# Nanobody design against CDGSH iron-sulfur domain-containing protein 1-like

The target was CDGSH iron-sulfur domain-containing protein 1-like, from Elasmobranchii.

Target sequence: MSEGQVQGGTRVEAPGQTWASGLQQKPHWIILPLTVGVMVGGYFLYRMIRSKIERNSRVNRAISKDVAKVVHSFDIEDLGDNTAFCRCWRSSKFPYCDGSHEKHNLETRDNVGPLIITKLA

Starting nanobody, numbered sequentially along the chain: QVQLQESGGGLVQSGGSLRLSCAASRNISDFLKMGWYRQAPGNQRELVASILSNGRTGYVDSVKGRFTISRDIAENTVYLQMNSLNPEDTAVYYCKGGEFPGGNFYDYWGKGTQVTVSS

Here is the predicted structure of the unmutated complex.
């Protein structure tokens, strides 16, 4: 169905015009909602990308985000012969090391390791 | 996969000296801590001396001043120099190495070497 190419200037249009001669010249009704949609979509995409970048730039990405500051305290007598604490903030058993620093180092070319406390004698 | 082999034990008279050696099958600088333990008949195995990867050493009180732990990284060997031995030092001496690969502590033990101090 070929639109707009309807031959015959005999179509009746709004008063003061014989046919929609301005339709092709001023499609503001279609362009305006499309441009608003692109801008709104672009804004949300921009916000999603910015939010991901900000989360990725943090040292602590996900651990105990319901408190103002993450702190752990230990009595040295309660530690065993060897205790390994996380320094990568990626451990699933934080504050203890689970080896996640190895994956972090491979992905980011970093050299993070645990803090190890050992009884010497 | 990791093997520790003790040597240098034997029979010695009271007041004598022995030097124990522990040869490792791989680079001892990879261990967090190495140490010597001993077990006398009827007793639990006890720590004697330890050495950390940074070279710091520790001793139980009963051997301080008499025993010295050391290492030779090039030879992958840890030593225990035992001086002024007395019959109470009679035990099987074990070498232990510890490491932390993949987020887990692993301990490796040698088979032990007998030290007997006669009065």
């Amino acid at each position: 169905m070929s639109e707009g190419q309807v031959q015959g200037g005999t179509r009746v249009e709004a008063p003061g015009q014989t046919w929609a001669s301005g339709l092709q010249q001023k499609p503001h009704w279609i362009i305006l909602p499309l441009t608003v949609g692109v801008m709104v979509g672009g804004y949300f995409l921009y916000r999603m990308i910015r939010s991901k970048i900000e989360r990725n730039s943090r040292v602590n990405r996900a651990i105990s985000k319901d408190v103002a500051k993450v702190v752990h305290s230990f009595d040295i007598e309660d530690l065993g012969d060897n205790t390994a604490f996380c320094r990568c903030w990626r451990s699933s058993k934080f504050p203890y090391c689970d080896g996640s620093h190895e994956k972090h180092n491979l992905e980011t070319r970093d050299n993070v390791g645990p803090l190890i406390i050992t009884k010497l004698a | 996969q990791v093997q520790l082999q003790e040597s240098g034990g034997g029979l010695v008279q009271s007041g004598g000296s022995l030097r124990l050696s522990c040869a490792a099958s791989r680079n001892i600088s990879d261990f967090l801590k190495m140490g010597w333990y001993r077990q006398a008949p009827g007793n639990q195995r006890e720590l004697v001396a330890s050495i950390l990867s940074n070279g710091r050493t520790g001793y139980v009180d009963s051997v301080k001043g008499r025993f010295t732990i050391s290492r030779d990284i090039a030879e992958n060997t840890v030593y225990l120099q035992m001086n002024s031995l007395n019959p109470e030092d009679t035990a099987v001496y074990y070498c232990k190495g510890g490491e932390f690969p993949g987020g887990n502590f692993y301990d490796y033990w040698g088979k032990g070497t007998q030290v007997t101090v006669s009065s």

All structures and binding effects described here were predicted by computation, and none was measured in an experiment.

Variant 1. The binder mutations Leu52Val in CDR2 and Phe105Trp in CDR3 gave a predicted gain over the starting nanobody. Val52 packed against target Leu120, as the leucine had. Phe105 had rested on the target's strand residues Asn82, Thr83 and Ala84, and the tryptophan kept all three while also reaching Ile116, which binder Phe100 stopped touching. The larger ring may have covered this patch more fully, although the benefit could have come from either mutation. Both were carried forward, and this became the working design.

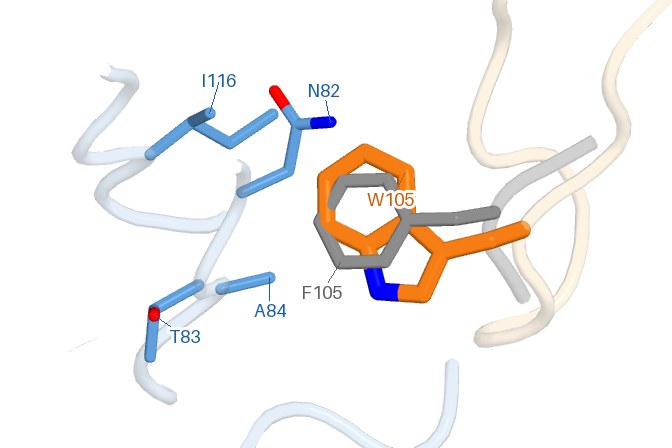
Phe105Trp beside target Asn82, Thr83, Ala84 and Ile116, with the old side chain in gray, the new one in orange and target residues in blue. In every panel, a dashed line is a polar contact in that particular model; only those that persist from model to model count as bonds in the text.

Variant 2. Tyr59Phe in CDR2 with Gly103Ala in CDR3 left predicted binding about level with the working design. Position 59 only grazed target Ala121, with or without its hydroxyl. Gly103 had brushed the target loop residues Lys93, Cys97, Asp98 and Gly99, whereas the alanine packed against Asp98. Binder Lys33 gained a hydrogen bond to target Asn82, and Phe100 returned to Ile116. In exchange, the backbone of binder Gly102 lost its hydrogen bond to target Glu102, and Trp105 left Thr83 and Ala84. These shifts may have cancelled out, and neither mutation was kept.

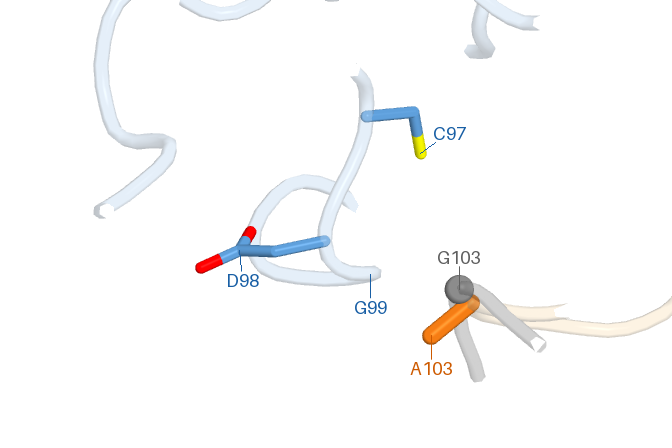
Gly103Ala in the binder, with target Cys97, Asp98 and Gly99.

Variant 3. Pairing Arg56Lys in CDR2 with Gly103Phe produced a predicted loss. Residue 56 stayed positively charged and at the fringe of target Leu120. The new phenyl ring lay against target Asp98 and Gly99, and binder Lys33, Ser50 and Phe100 picked up contacts with Asn82, Leu120 and Ile116, respectively. However, binder Gly102 lost its bond to Glu102, Leu32 came off Ile116, and Trp105 came off Thr83. A bulky ring beside this polar target loop may have displaced CDR3, but its effect was not separated from that of Arg56Lys. The working design stayed as it was.

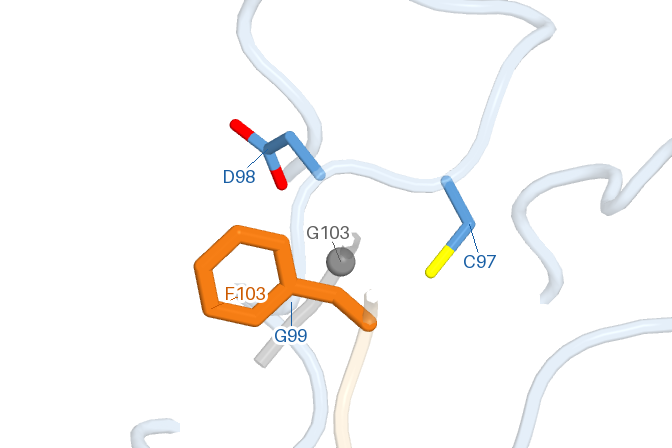
Gly103Phe in the binder, near target Cys97, Asp98 and Gly99.

Variant 4. Two CDR3 mutations, Pro101Arg and Asn104His, brought a predicted gain. Residue 101 made only glancing contact with target Glu102 before and after, and neither residue at 104 touched the target consistently. The one new interaction was some way off, a hydrogen bond from binder Lys33 to target Asn82. The arginine may have felt a loose attraction to the acidic Glu102, or removing proline may have freed the loop, but the local contacts did not account for the result. Both mutations entered the working design.

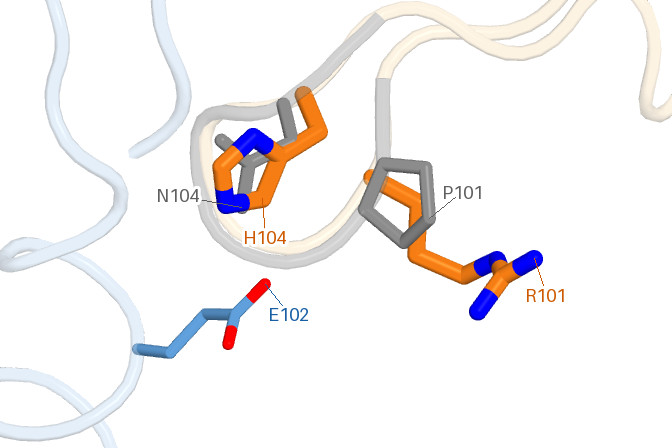
The binder mutations Pro101Arg and Asn104His, with target Glu102.

Variant 5. Leu32Phe, made alone in CDR1, resulted in a predicted gain. The leucine had packed against target Ile116, and the phenylalanine held that contact while extending to Asn82. Next to it, binder Lys33 gained packing against target Thr118. The broad, flat ring probably suited a surface formed by two strand residues, and it may also have helped seat the lysine. Phe32 was added to the working design.

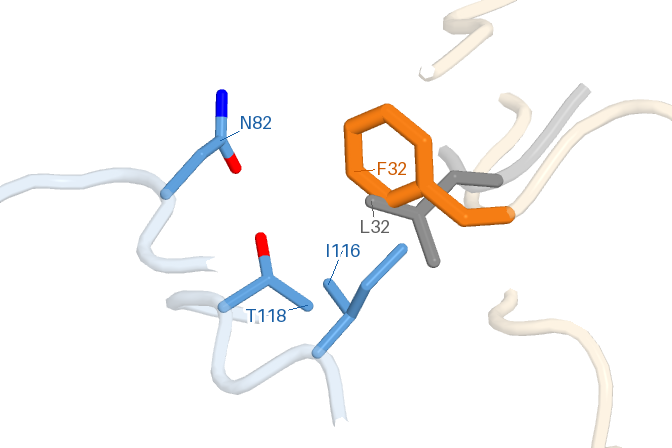
Leu32Phe in the binder, alongside target Asn82, Ile116 and Thr118.

Variant 6. With Gly58Ser in CDR2, the prediction was a large loss. The glycine had lain lightly against Leu120 and Ala121, the last two residues of the target. Serine packed on Leu120, but binder Ser50 lost its hydrogen bond to that residue's backbone, framework Leu47 lost Ala121, and Lys33 lost its bond to Asn82. Even a small side chain here seemed to push the target's tail out of position, so the glycine was probably valuable for the room it left. It was retained.

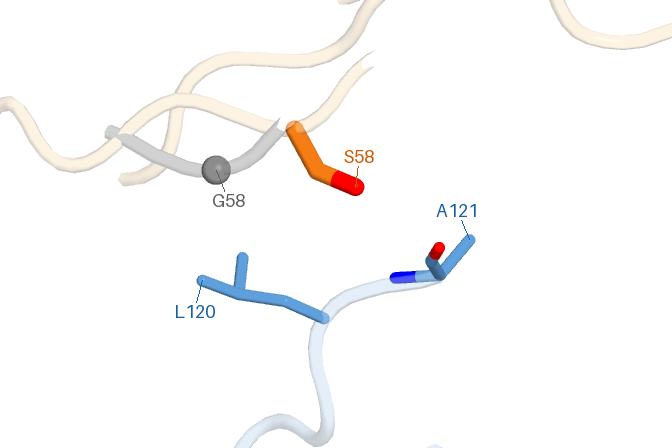
Gly58Ser in the binder, next to target Leu120 and Ala121.

Variant 7. Lys33Leu in CDR1, combined with Gly103Phe, led to a large predicted loss. The complex could no longer be modelled with confidence, so there were no new contacts to read. In the working design, Lys33 had hydrogen-bonded to target Asn82, Thr118 and the backbone of Lys119, as well as packing against Thr118. A leucine side chain could supply none of those bonds. That was a likely cause, though Phe103 had already appeared in a weaker variant and may have contributed. Both mutations were discarded.

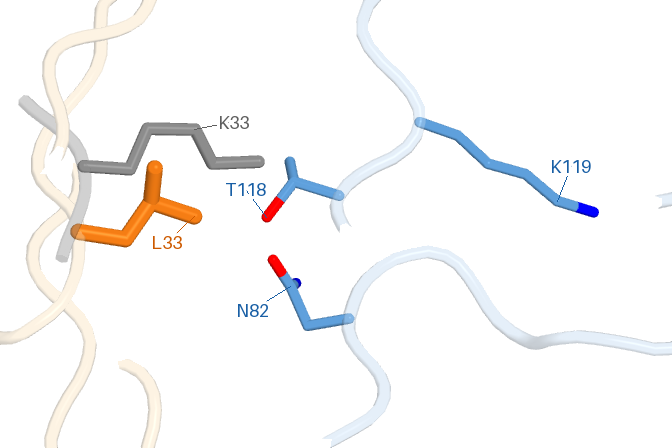
The site of the binder's Lys33Leu mutation, with target Asn82, Thr118 and Lys119.

Variant 8. A large predicted loss followed Ser50Tyr in CDR2. The serine had hydrogen-bonded to the backbone of target Leu120, and the tyrosine merely packed against that residue. Binder Lys33 also lost its hydrogen bonds to Asn82, Thr118 and the Lys119 backbone. Tyrosine has a hydroxyl too, but at the far end of a ring, where it was probably unable to stand in for the serine's. Its bulk appeared to disturb the neighbouring polar network as well. Ser50 stayed.

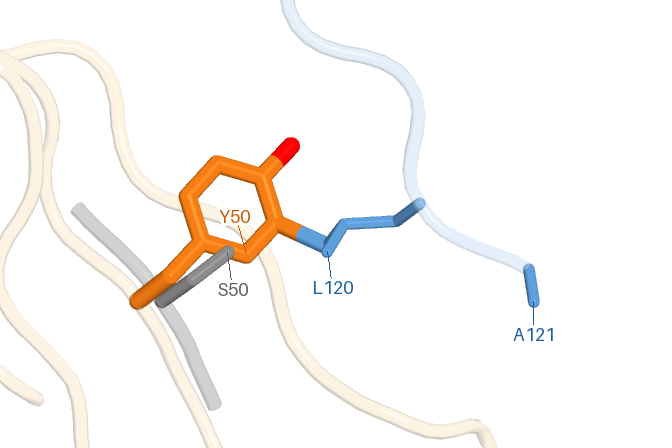
Ser50Tyr in the binder, beside target Leu120 and Ala121.

Variant 9. Ser50Val came out as a predicted loss. Valine also exchanged the hydrogen bond to the target's Leu120 backbone for packing on that residue, but the rest of the interface held. This suggested that the serine's bond mattered in itself and that nonpolar contact did not repay it. The heavier penalty for tyrosine was consistent with an added cost of size. The working design was unchanged.

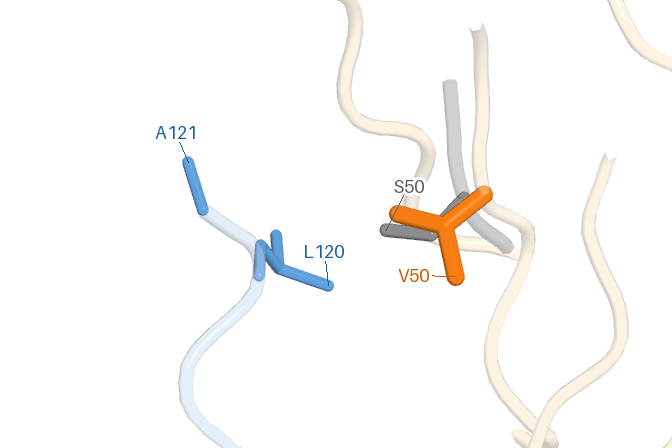
Ser50Val in the binder, with target Leu120 and Ala121.

Variant 10. Ser50Leu together with Gly103His showed a large predicted loss, and no reliable binding arrangement emerged. Leucine removed the hydroxyl that had bonded to the target's Leu120 backbone, while histidine put a ring where glycine had skimmed the loop around target Asp98. The result agreed with the other substitutions of Ser50, but the blame could not be divided between the two sites. Neither mutation was adopted.

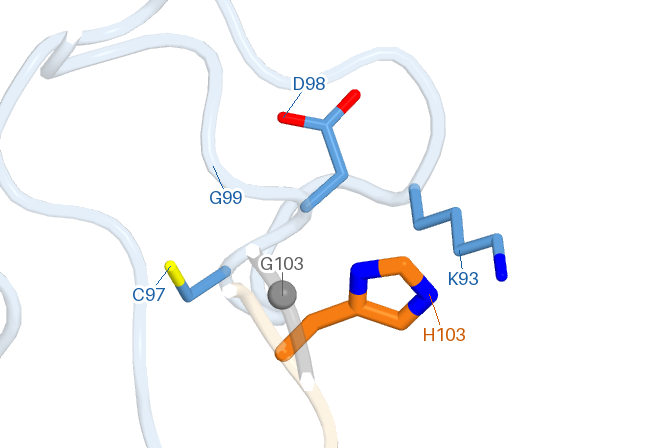
The site of the binder's Gly103His mutation, with target Lys93, Cys97, Asp98 and Gly99.

Variant 11. His104Asn and Trp105Phe, which restored two starting residues in CDR3, made no appreciable difference to predicted binding. Position 104 still had no lasting contact with the target. Phe105 packed against Asn82, Thr83, Ala84 and Ile116, just as the tryptophan had. In this setting either aromatic seemed able to cover the patch, which cautioned against crediting the earlier gains to Trp105 or His104 alone. The working design kept both of those residues.

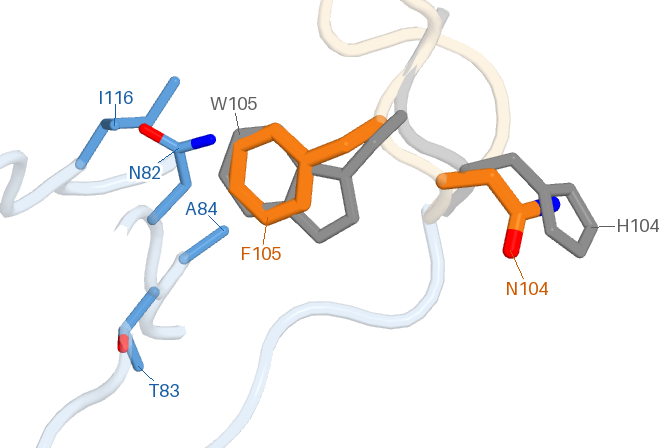
The binder mutations Trp105Phe and His104Asn, with target Asn82, Thr83, Ala84 and Ile116.

Variant 12. The combination of Lys33Gln and the CDR2 mutation Thr57Phe gave a large predicted loss. Gln33 made none of the lysine's hydrogen bonds and only brushed target Thr118 and Leu120. Residue 57 remained marginal to Leu120 despite its new ring. Binder Ser50 and Val52 both lost their hold on Leu120. Glutamine can donate hydrogen bonds, but it is shorter than lysine and uncharged, so polarity alone may not have been enough here. A contribution from Phe57 could not be excluded, and the pair was dropped.

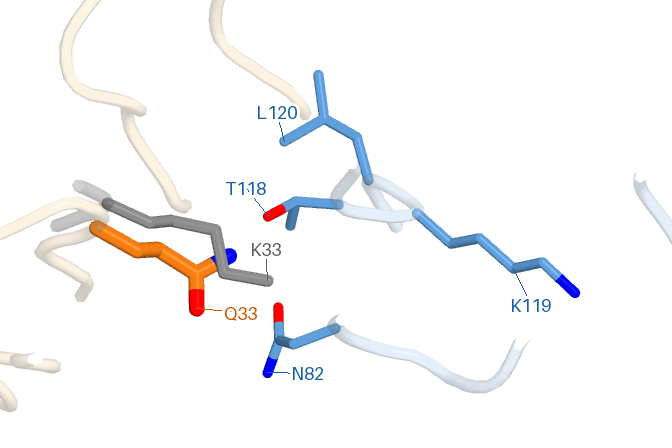
Lys33Gln in the binder, near target Asn82, Thr118, Lys119 and Leu120.

Variant 13. For Ser50Val with the CDR3 mutation Phe100Trp, the outcome was a large predicted loss. Val50 again packed on target Leu120 without the backbone bond. Phe100 had touched target Ala84, Cys97, Pro114 and Ile116, whereas the tryptophan kept only Ala84 and Cys97. Binder Phe32 moved from Asn82 to Thr118, Lys33 lost its packing on Thr118, and Arg56 replaced Val52 against Leu120. Because Ser50Val alone had cost less, Trp100 probably added to the damage, perhaps by being too large for this mostly nonpolar site. Neither mutation was carried forward.

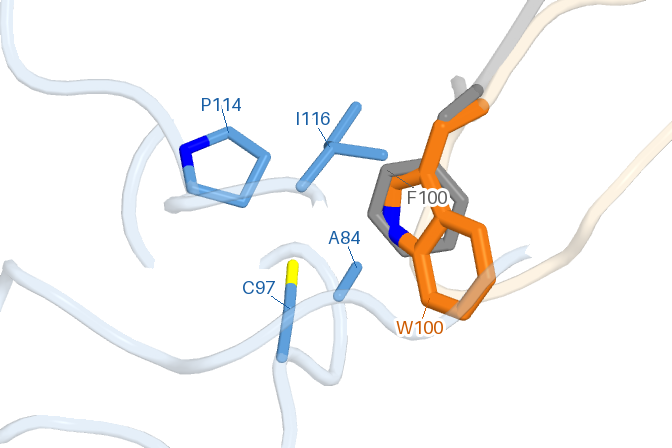
Phe100Trp in the binder, among target Ala84, Cys97, Pro114 and Ile116.

Variant 14. Lys33Arg plus Gly103Phe ended in a large predicted loss, with the nanobody's placement on the target too uncertain to interpret. Arginine preserved the positive charge, but its wide, planar tip may not have fitted where the compact amine of lysine had bonded to Asn82, Thr118 and the Lys119 backbone. As in variant 7, the ring introduced beside the target's Asp98 loop prevented a clean reading of position 33. The working design stood.

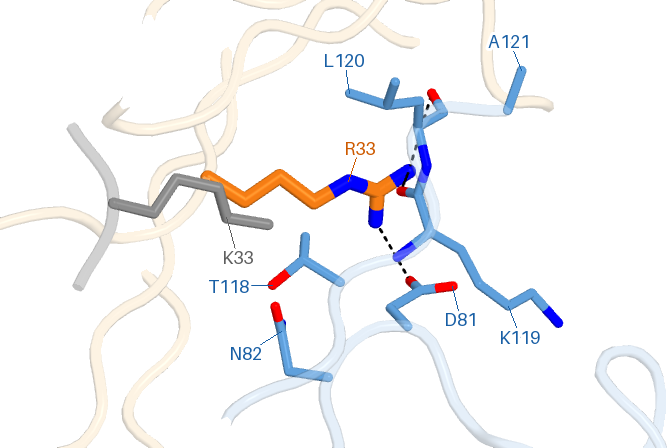
The site of the binder's Lys33Arg mutation, with target Asp81, Asn82, Thr118, Lys119, Leu120 and Ala121.

Variant 15. Gly103Ala and Trp105Phe together caused a large predicted loss. Where the glycine had made only light contact, Ala103 formed a backbone-to-backbone hydrogen bond with target Cys97. Phe105, however, kept only Asn82 and gave up Thr83, Ala84 and Ile116. Binder Phe100 left Cys97 and picked up Asn82 and Thr83, Phe32 shifted from Asn82 to Thr118, and Lys33 no longer packed on Thr118. Each mutation had been tolerated in other company, in variants 2 and 11. Combined in this design, they appeared to reposition CDR3 at a cost that the new bond did not cover, and both were set aside.

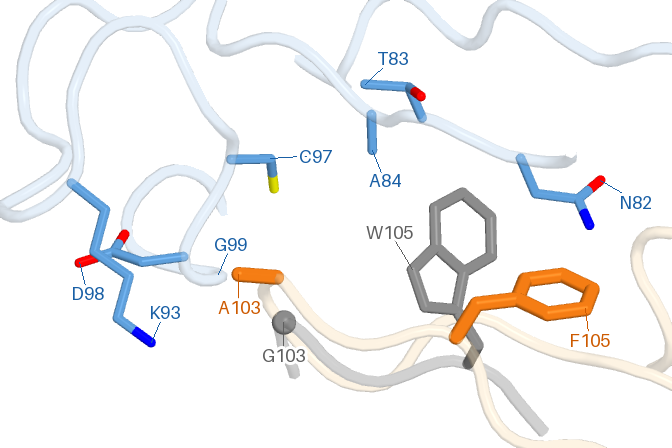
The binder mutations Trp105Phe and Gly103Ala, with target Asn82, Thr83, Ala84, Lys93, Cys97, Asp98 and Gly99.

Variant 16. Introducing Phe32Lys in CDR1 and Gly102Arg in CDR3 gave a large predicted loss. Lys32 still packed against target Ile116 but no longer against Asn82, and the adjacent Lys33 lost its bonds to Asn82 and Thr118. Arg102 lacked the glycine's backbone hydrogen bond to Glu102, in a target helix, and only grazed Asp98, Gly99 and Glu102. Placing a positive charge near acidic residues thus produced no firm pairing. Either the missing ring or the lost backbone bond could have been responsible, and neither mutation was kept.

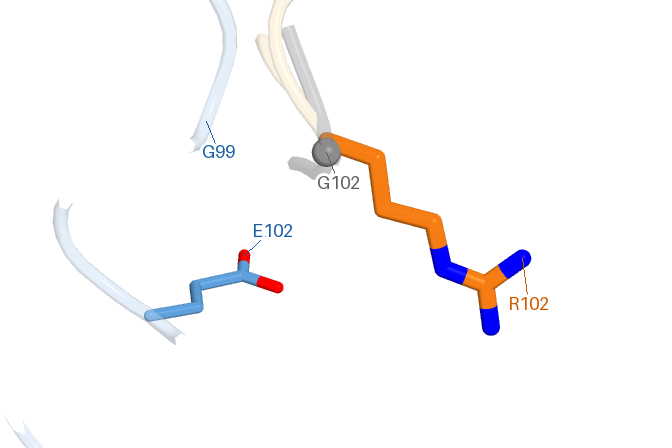
Gly102Arg in the binder, near target Gly99 and Glu102.

Variant 17. After Arg101Lys in CDR3, predicted binding was essentially unchanged. Like the arginine, the lysine made only slight contact with target Glu102. This peripheral position did not seem to distinguish between the two basic side chains, although the swap did not test whether the charge itself mattered. Arg101 was retained.

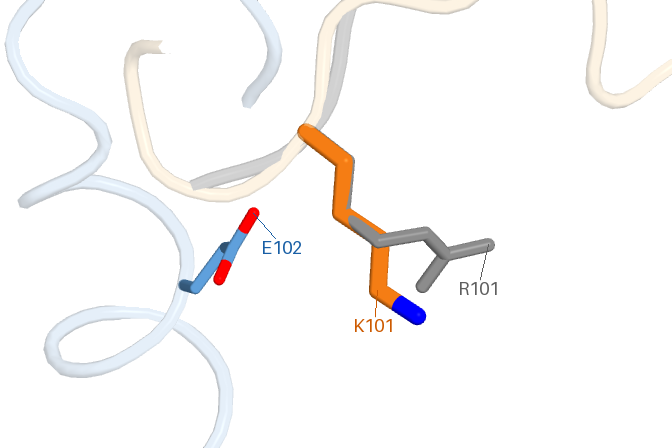
Arg101Lys in the binder, with target Glu102.

The best design overall was variant 5, which carried Leu32Phe, Leu52Val, Pro101Arg, Asn104His and Phe105Trp. It showed a large predicted gain over the starting nanobody, and its interface was modelled with confidence.

Final nanobody sequence: QVQLQESGGGLVQSGGSLRLSCAASRNISDFFKMGWYRQAPGNQRELVASIVSNGRTGYVDSVKGRFTISRDIAENTVYLQMNSLNPEDTAVYYCKGGEFRGGHWYDYWGKGTQVTVSS

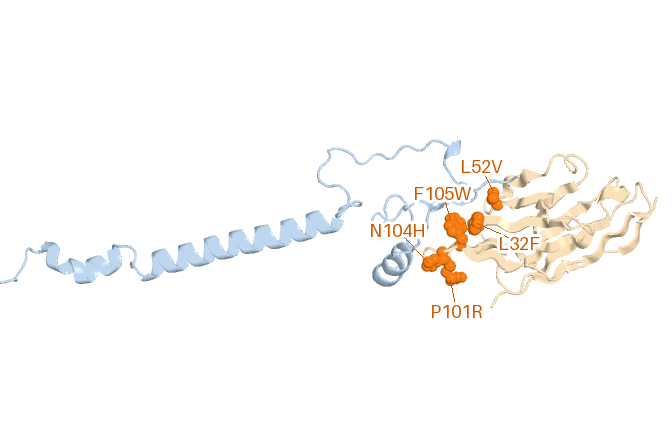
The whole final complex, with the target in pale blue, the binder in pale orange and the side chains that differ from the start as orange spheres.

Against this target, the predictions favored aromatic packing on the strands together with a closely fitted polar hold on the C-terminal tail. The packing came from binder Phe32 on Asn82 and Ile116, Phe100 on Ala84, Cys97, Pro114 and Ile116, and Trp105 on Asn82, Thr83, Ala84 and Ile116. Phenylalanine at 32 was the only mutation shown to help on its own. Phenylalanine also looked preferable to tryptophan at 100, while either ring could serve at 105, depending on its neighbours.

The polar hold came from binder Lys33, bonded to target Asn82, Thr118 and the Lys119 backbone, and Ser50, bonded to the Leu120 backbone. Every variant that replaced either residue was a predicted loss, although Lys33 was never changed alone. The aliphatic side chains of Val52 and Leu47 covered target Leu120 and Ala121, and the backbone of binder Gly102 bonded to Glu102. Positions 101 and 104 appeared more permissive. The predictions argued against nonpolar or bulky residues at 50 and against adding even a small side chain at 58. Less directly, they favored keeping glycine at 102 and avoiding rings at 103, where new contacts with the target did not bring a better design.